# Antibody mutations at the surface of a bacterial galactosyldiacylglycerol synthase

The target is a bacterial galactosyldiacylglycerol synthase, possibly just one domain of it, and the binder is an antibody Fv.

Target sequence: MISLKLKDTGTYLGTVEERDLQVLINQLEEEHKADTDYFICLDTIDLLAENGGSKHLISLLQQAVGESEGVEIAWTKG

Starting antibody: VH: QITLKESGPTLVKPTQTLTLTCTFSGFSVSSSNFELSWIRQPPGKALEWLALIFNESYTSNNPSLKSRLTVTKDTSKNQVVLTMTNMDPVDTATYYCARNWFLQDRDYWGQGTLVTVSS VL: DIQMTQSPSSLSTSVGDRVTITCRASQGVFKYVAWYQQKPGKAPKLLIYEATRLQSGVASRFSGSGSGTDFTFTISSLQPEDVATYFCQQNELLRETFGQGTKLEIK

In silico complex, binder last:
């Protein structure tokens, strides 16, 4: 069970499956970096949707971004 | 009670642009859990997903049709609008709007509208 | 894209018989598979969601099962009013896809 939250406030966004976390890792992590934080904007959401992101993952991220230019999210396993 | 109703022309000539409107009652298109899909069904054939819009205004189109489709939300009229360009006789179908929510404890379809494309 | 391969394409059987329809997904689906009934001239009606959950107001003779790539829809005892076309749908990915349908008839 993977929990997503806003990095800056800790606001809980929802839970996703391990395959969703793998999509985040595969698409967003830079080579040789240990980042577990991701900046998500609408372009990021499009990238994830084109590359196997589940409808559930995309919905949570779109709700988090809302009308803003983007948000920082973090994940925890638990 | 949530209801959806499709409206628009029933006859369109080839090359024209189709504009269909889905009007909501009992639910606001401004809701943060909002999701709507456009789905069509040619006479006697399987359902085909066209596009969706959800949350604030995120949209995704069927790749085989993506340059022809635009989905927008009109919050002042509580409506979602589908625009499909360069219509062809093969696009003759019943067009549905449907609220397929991810939590999946509700299913809301419009009655459908048959759009015939012919000269 | 996740393709949904539905079988059989048509089925003719008797009132009271058990009916089984299958869908195979081209890749793994966690749980977001639905089954719809559609009668001529009508919009589809949701029967089963999340692969196994019965929609409110739907008769208990309808059920769904499966996980991963193999999903099954069952009518435990066919009734005359069940004559329709049945579709599976994956709603796991943003781009939804439907099975080709199974036309169910009574002998």
């Amino acid at each position: 069970m993977i929990s997503l939250k806003l990095k800056d406030t800790g606001t809980y966004l929802g839970t996703v499956e391990e395959r969703d976390l793998q999509v985040l890792i595969n698409q967003l992590e830079e080579e040789h970096k240990a980042d577990t934080d991701y900046f998500i904007c609408l372009d990021t959401i499009d990238l994830l949707a084109e590359n196997g992101g589940s409808k559930h993952l995309i919905s949570l991220l779109q709700q988090a971004v809302g009308e803003s230019e983007g948000v920082e999210i973090a994940w925890t396993k638990g | 009670q949530i209801t959806l109703k499709e409206s628009g022309p029933t006859l369109v000539k080839p090359t024209q642009t189709l504009t269909l409107t889905c009007t909501f009652s009992g639910f606001s298109v401004s809701s943060s859990n909002f999701e709507l899909s456009w789905i069509r069904q040619p006479p006697g054939k399987a359902l085909e997903w066209l596009a969706l819009i959800f949350n604030e205004s995120y949209t995704s189109n069927n790749p085989s049709l993506k340059s022809r489709l635009t989905v927008t939300k009109d919050t002042s009229k509580n409506q979602v609008v589908l625009t499909m360009t360069n219509m062809d006789p093969v696009d003759t179908a019943t067009y549905y709007c449907a609220r397929n929510w991810f939590l999946q404890d509700r299913d809301y379809w419009g009655q459908g509208t048959l759009v015939t494309v012919s000269s | 894209d996740i393709q949904m391969t539905q079988s059989p394409s048509s089925l003719s059987t008797s009132v009271g018989d058990r009916v089984t329809i299958t869908c195979r997904a081209s890749q793994g689906v966690f749980k977001y598979v639905a089954w719809y009934q559609q009668k001529p001239g009508k919009a589809p009606k949701l029967l089963i969601y999340e692969a196994t959950r019965l929609q409110s107001g739907v008769a208990s003779r309808f059920s769904g099962s499966g996980s991963g790539t193999d999903f099954t829809f069952t009518i435990s005892s066919l009734q005359p009013e069940d004559v329709a076309t049945y579709f599976c749908q994956q709603n796991e990915l943003l781009r939804e896809t439907f099975g080709q349908g199974t036309k169910l008839e009574i002998k």

Residues are numbered sequentially along each chain, not by an antibody convention. All structures and binding effects here come from computation, not experiment.

The site is largely helical and centres on target Lys55. In the starting model, this lysine forms salt bridges with heavy-chain Glu35 and light-chain Glu96, shares a backbone hydrogen bond with light-chain Glu92, and lies against heavy-chain Phe102 and light-chain Leu94. Nearby, in CDR-H2, heavy-chain Phe54 covers target Ile58 and Ser59, while heavy-chain Tyr58 reaches target Ile45, Asp46, Ile58 and Gln62.

Each design is compared with the parent sequence, meaning the best one so far.

## 1. Heavy-chain Ser32Ile and Asn55Gly

Together, heavy-chain Ser32Ile and Asn55Gly are predicted to be strongly deleterious, and neither is kept. Ser32 in CDR-H1 has no stable target contact, and Asn55 in CDR-H2 only grazes target Ser59 and Gln62. The variant cannot be placed reliably on the target. Glycine may loosen CDR-H2, but these sparse contacts do not explain the loss or identify which mutation causes it.

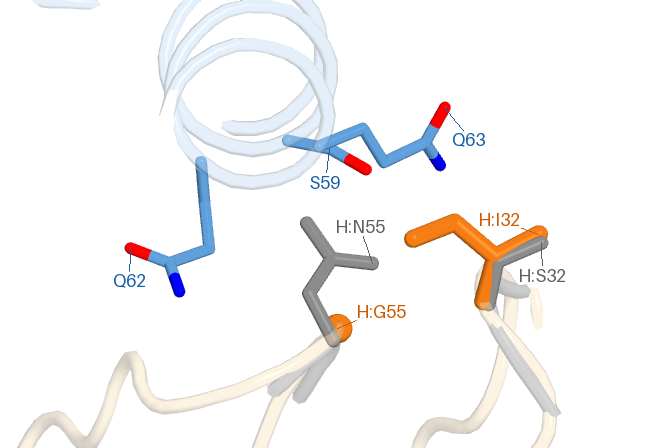
Heavy-chain Ser32Ile and Asn55Gly are overlaid on the parent pose near target Ser59, Gln62 and Gln63, with old side chains gray, new ones orange and target residues blue. Only one of the repeated predictions is pictured each time, with dashes for its possible hydrogen bonds; the discussion ignores those that don't recur across predictions.

## 2. Heavy-chain Glu56Phe

Heavy-chain Glu56Phe is predicted to be beneficial and enters the parent sequence. The CDR-H2 glutamate hardly reaches target Gln62, whereas phenylalanine rests against target Gln63 and the adjoining loop residues Gly66 and Glu67. Heavy-chain Phe54 loses its contact with target Ile58, but the new packing apparently outweighs that. Removing a negative charge near target Glu67 may also help.

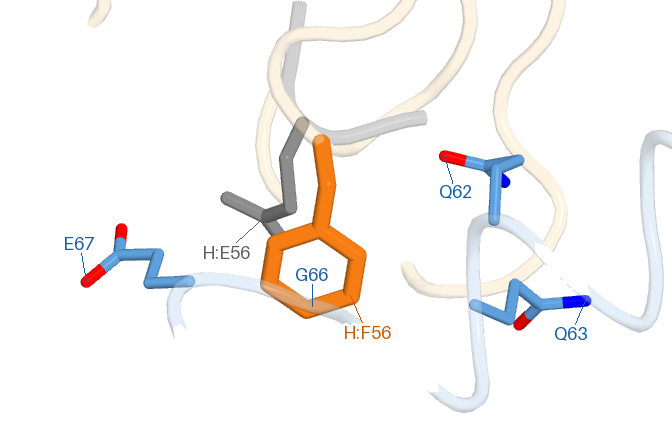
Heavy-chain Glu56Phe is shown with target Gln62, Gln63, Gly66 and Glu67.

## 3. Heavy-chain Phe54Glu

A strongly deleterious effect is predicted for heavy-chain Phe54Glu, so phenylalanine stays. In the parent sequence, its ring lies across target Ser59 and Gln62, about one helical turn apart. With glutamate, no dependable binding arrangement emerges. A likely reason is that a flexible, water-seeking side chain cannot replace the ring's broad packing surface.

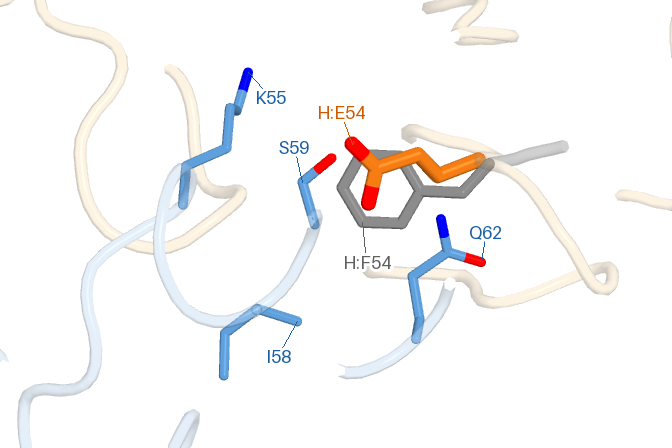
Heavy-chain Phe54Glu is overlaid on the parent pose beside target Lys55, Ile58, Ser59 and Gln62.

## 4. Light-chain Gly28Pro and Glu96Lys

Light-chain Gly28Pro with Glu96Lys is predicted to be deleterious, and the pair is dropped. Position 28 in CDR-L1 makes no lasting target contact in either form. In CDR-L3, Glu96Lys replaces the salt bridge to target Lys55 with two neighbouring positive charges. Elsewhere, heavy-chain Asn55 gains a backbone hydrogen bond to target Gln62, and heavy-chain Phe56 leaves target Gln63. Repulsion is a plausible cause of the loss, although the proline could contribute.

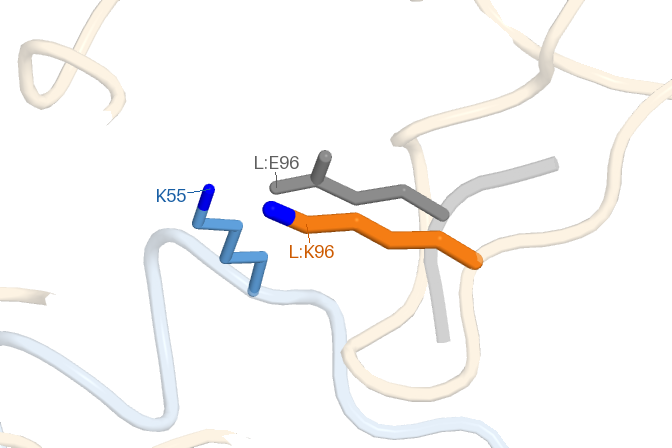
Light-chain Glu96Lys is shown beside target Lys55.

## 5. Heavy-chain Phe54Asn

Heavy-chain Phe54Asn is predicted to be strongly deleterious and is not kept. Asparagine trades the ring's packing against target Ser59 and Gln62 for a hydrogen bond to Gln62. Although some packing appears elsewhere, the CDR-H2 neighbours lose contacts: heavy-chain Asn55 its hydrogen bond to target Gln62, Phe56 its contact with target Gly66, and Tyr58 its contact with target Ile45. This suggests that the ring helps seat the whole loop.

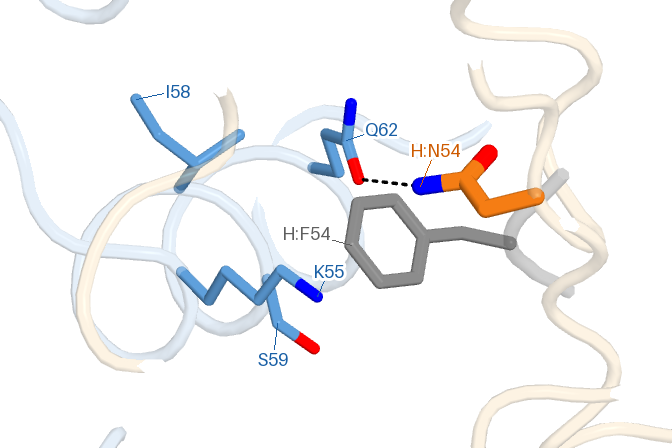
Heavy-chain Phe54Asn appears with target Lys55, Ile58, Ser59 and Gln62.

## 6. Heavy-chain Phe54Gln

For heavy-chain Phe54Gln the predicted effect is deleterious, and the parent sequence stands. Glutamine hydrogen-bonds to target Ser59 in place of the ring's packing, and heavy-chain Asn55 gains a backbone hydrogen bond to target Gln62. Being longer than asparagine and, unlike glutamate, uncharged may explain its smaller penalty. Still, none of these polar residues matches phenylalanine, even against polar target residues.

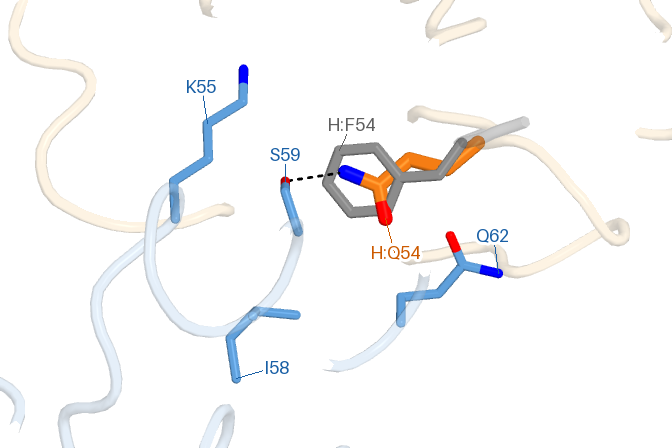
Heavy-chain Phe54Gln is drawn with target Lys55, Ile58, Ser59 and Gln62.

## 7. Light-chain Leu94Phe

Light-chain Leu94Phe is predicted to be strongly deleterious, so CDR-L3 keeps its leucine. Both side chains lie against target Lys55 and Ile58, and the variant even adds packing between heavy-chain Leu52 and target Lys55. The contacts therefore do not explain the result. Possibly the larger, rigid ring fits poorly around the lysine.

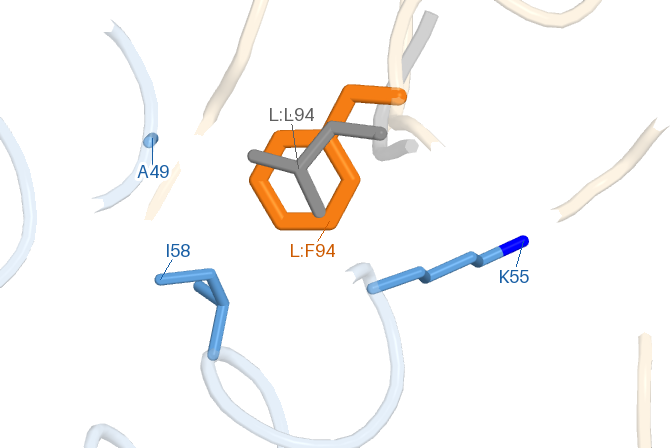
Light-chain Leu94Phe is shown with target Ala49, Lys55 and Ile58.

## 8. Light-chain Phe30Tyr

The prediction for light-chain Phe30Tyr is neutral, leaving the parent sequence unchanged. In CDR-L1, phenylalanine leans on target Glu17, while tyrosine leans on target Arg19. One aromatic contact seems to substitute for another, with no evident benefit from the added hydroxyl.

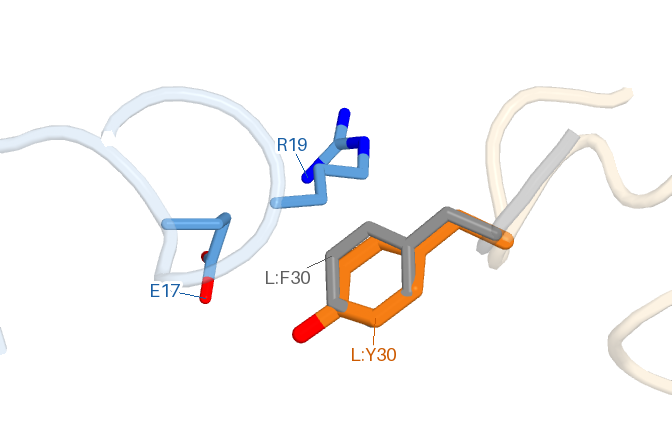
Light-chain Phe30Tyr appears beside target Glu17 and Arg19.

## 9. Heavy-chain Gln104Lys

Heavy-chain Gln104Lys is predicted to be neutral and is not carried forward. Although the position lies in CDR-H3, neither side chain engages the target consistently, which probably explains why the added charge matters so little.

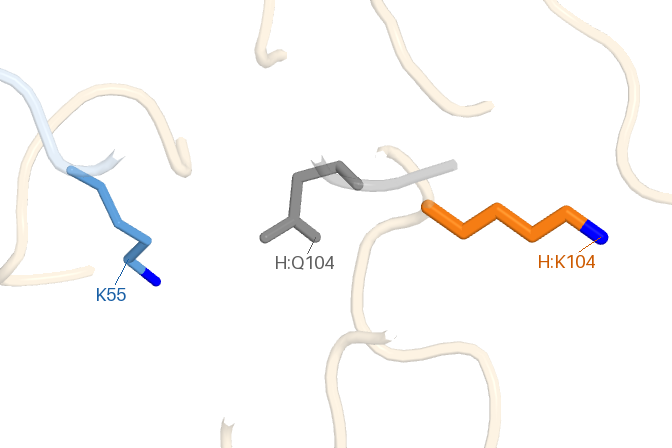
Heavy-chain Gln104Lys is drawn with target Lys55.

## 10. Heavy-chain Asn55Ser and light-chain Lys31Tyr

Combining heavy-chain Asn55Ser with light-chain Lys31Tyr is predicted to be beneficial, and both join the parent sequence. Asparagine's hydrogen bond to target Gln62 gives way to a glancing serine contact. In CDR-L1, the lysine has no stable target partner, while tyrosine just brushes target Glu17. Heavy-chain Tyr58 also gains packing against target Asp46. These small changes do not clearly explain the gain, and neither mutation can be credited alone.

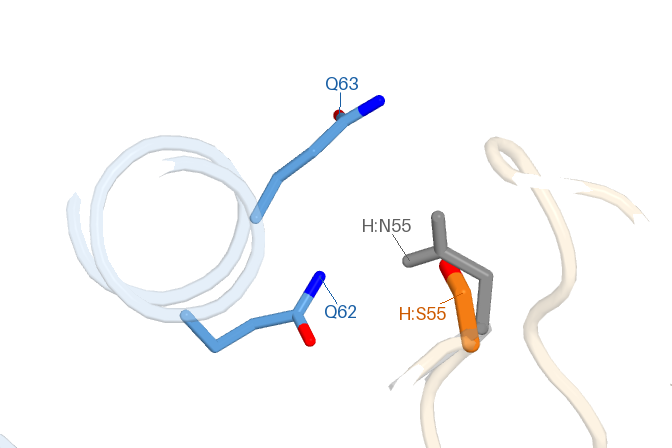
Heavy-chain Asn55Ser is shown with target Gln62 and Gln63.

## 11. Heavy-chain Tyr58Gly

With heavy-chain Tyr58Gly, the predicted effect is strongly deleterious, and tyrosine is retained. This CDR-H2 residue sits against target Ile45, Asp46 and Gln62 and hydrogen-bonds to Asp46. Glycine has no side chain for either job, and the variant finds no reliable placement. Tyrosine thus appears to be an anchor, though added backbone flexibility may be part of the cost.

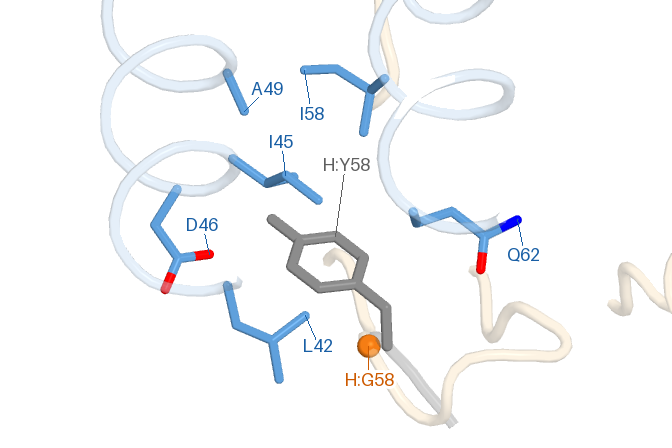
Heavy-chain Tyr58Gly is overlaid on the parent pose near target Leu42, Ile45, Asp46, Ala49, Ile58 and Gln62.

## 12. Heavy-chain Phe56Arg

Heavy-chain Phe56Arg is predicted to be strongly deleterious and is discarded. Packing against target Gln63 and Gly66 is replaced by a salt bridge to target Asp43, and the antibody shifts on the target. Other new contacts form, including a hydrogen bond from heavy-chain Ser55 to target Asp46. However, heavy-chain Phe54 leaves target Ser59, and heavy-chain Tyr58 loses both its packing with target Ile45 and its hydrogen bond to target Asp46. The new salt bridge apparently cannot pay for disturbing these aromatic contacts.

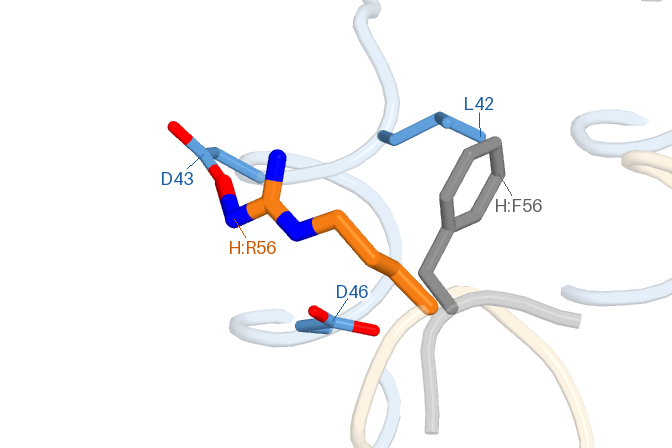
Heavy-chain Phe56Arg is shown near target Leu42, Asp43 and Asp46, with the parent antibody laid onto the new pose.

## 13. Light-chain Glu96Gln

A deleterious effect is predicted for light-chain Glu96Gln, so glutamate remains. The salt bridge to target Lys55 dwindles to a marginal contact. New packing of heavy-chain Glu35 against that lysine, and hydrogen bonds from heavy-chain Ser55 and Phe56 to target Gln62, do not compensate. Because glutamine has nearly the shape of glutamate, the result points to the negative charge itself, consistent with design 4.

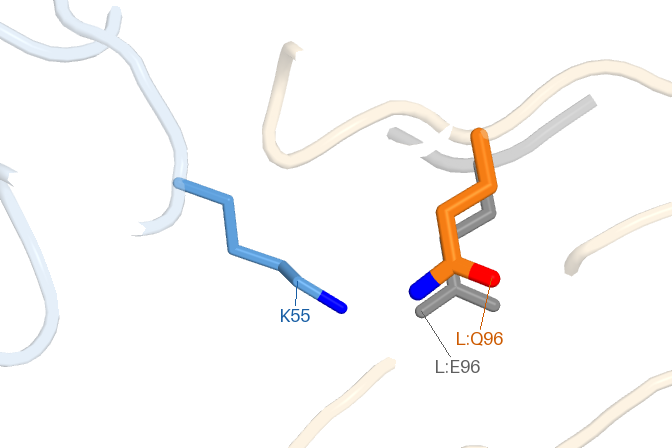
Light-chain Glu96Gln appears beside target Lys55.

## 14. Light-chain Phe30Arg

Light-chain Phe30Arg is predicted to be beneficial and becomes part of the parent sequence. Phenylalanine at this stage rests on target Arg19. Arginine lies along both target Glu17 and Arg19 and forms salt bridges with target Glu17 and Asp20, which neither phenylalanine nor tyrosine can do. These attractions seem to outweigh two like-charge approaches: the new arginine near target Arg19, and heavy-chain Arg106 near target Lys55.

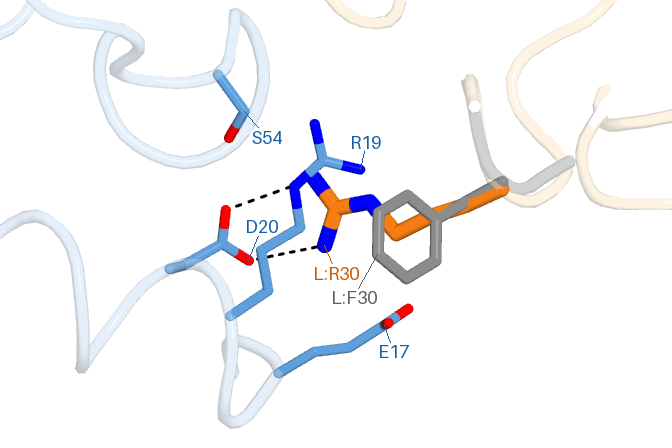
Light-chain Phe30Arg is drawn with target Glu17, Arg19, Asp20 and Ser54.

## 15. Light-chain Leu93Asp

Light-chain Leu93Asp is predicted to be deleterious and is left out. The CDR-L3 leucine skims target Gly52, Gly53, Ser54 and Lys55, whereas aspartate keeps only a faint contact with the lysine and forms no salt bridge. Heavy-chain Ser55 loses a hydrogen bond to target Gln63, although heavy-chain Tyr58 gains packing with target Ile58 and heavy-chain Arg106 no longer sits close to target Lys55. Partly shielding an unpaired charge from water may account for the penalty.

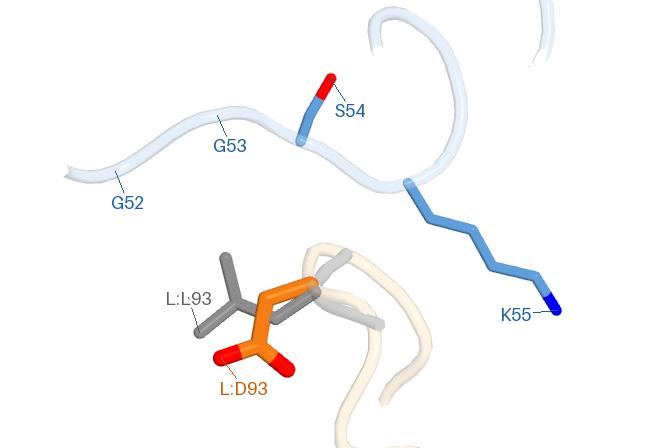
Light-chain Leu93Asp is shown with target Gly52, Gly53, Ser54 and Lys55.

## The best design and what the target wants

Design 14 is the best overall, with predicted binding far better than that of the starting antibody. It carries heavy-chain Asn55Ser and Glu56Phe and light-chain Phe30Arg and Lys31Tyr, and its interface is modelled with confidence.

Final antibody: VH: QITLKESGPTLVKPTQTLTLTCTFSGFSVSSSNFELSWIRQPPGKALEWLALIFSFSYTSNNPSLKSRLTVTKDTSKNQVVLTMTNMDPVDTATYYCARNWFLQDRDYWGQGTLVTVSS VL: DIQMTQSPSSLSTSVGDRVTITCRASQGVRYYVAWYQQKPGKAPKLLIYEATRLQSGVASRFSGSGSGTDFTFTISSLQPEDVATYFCQQNELLRETFGQGTKLEIK

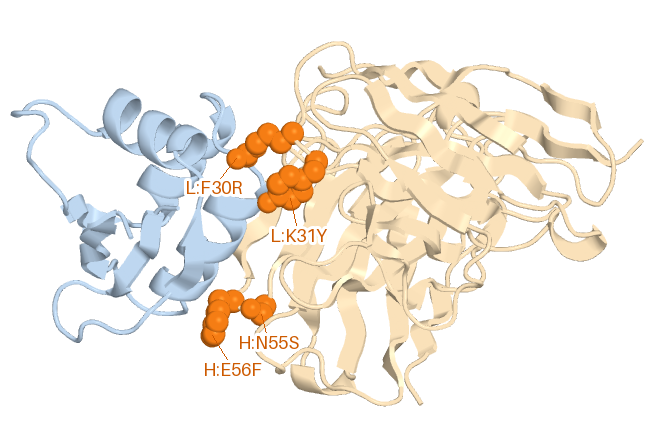
The final complex shows the target in pale blue and the antibody in pale orange, with side chains that differ from the start as orange spheres.

The predictions favor aromatic packing from CDR-H2: heavy-chain Phe54 across target Ser59 and Gln62, Phe56 over target Gln63, Gly66 and Glu67, and Tyr58 against target Ile45 with a hydrogen bond to target Asp46. Around target Lys55, they favor a negative charge at light-chain position 96 and leucine at light-chain positions 93 and 94. At the patch formed by target Glu17 and Asp20, they favor arginine over an aromatic ring at light-chain position 30. Heavy-chain Ser55 and light-chain Tyr31 are supported only as a pair. Heavy-chain Glu35, Phe102 and Leu103 and light-chain Tyr32 and Glu92 also contact the target, but remain untested.

The same predictions argue against replacing the CDR-H2 rings with polar, charged or tiny residues, removing the charge of light-chain Glu96, putting a bulky ring at light-chain position 94, or placing an acid at light-chain position 93. Here a new hydrogen bond or salt bridge appears most useful when it adds to the existing packing without displacing it.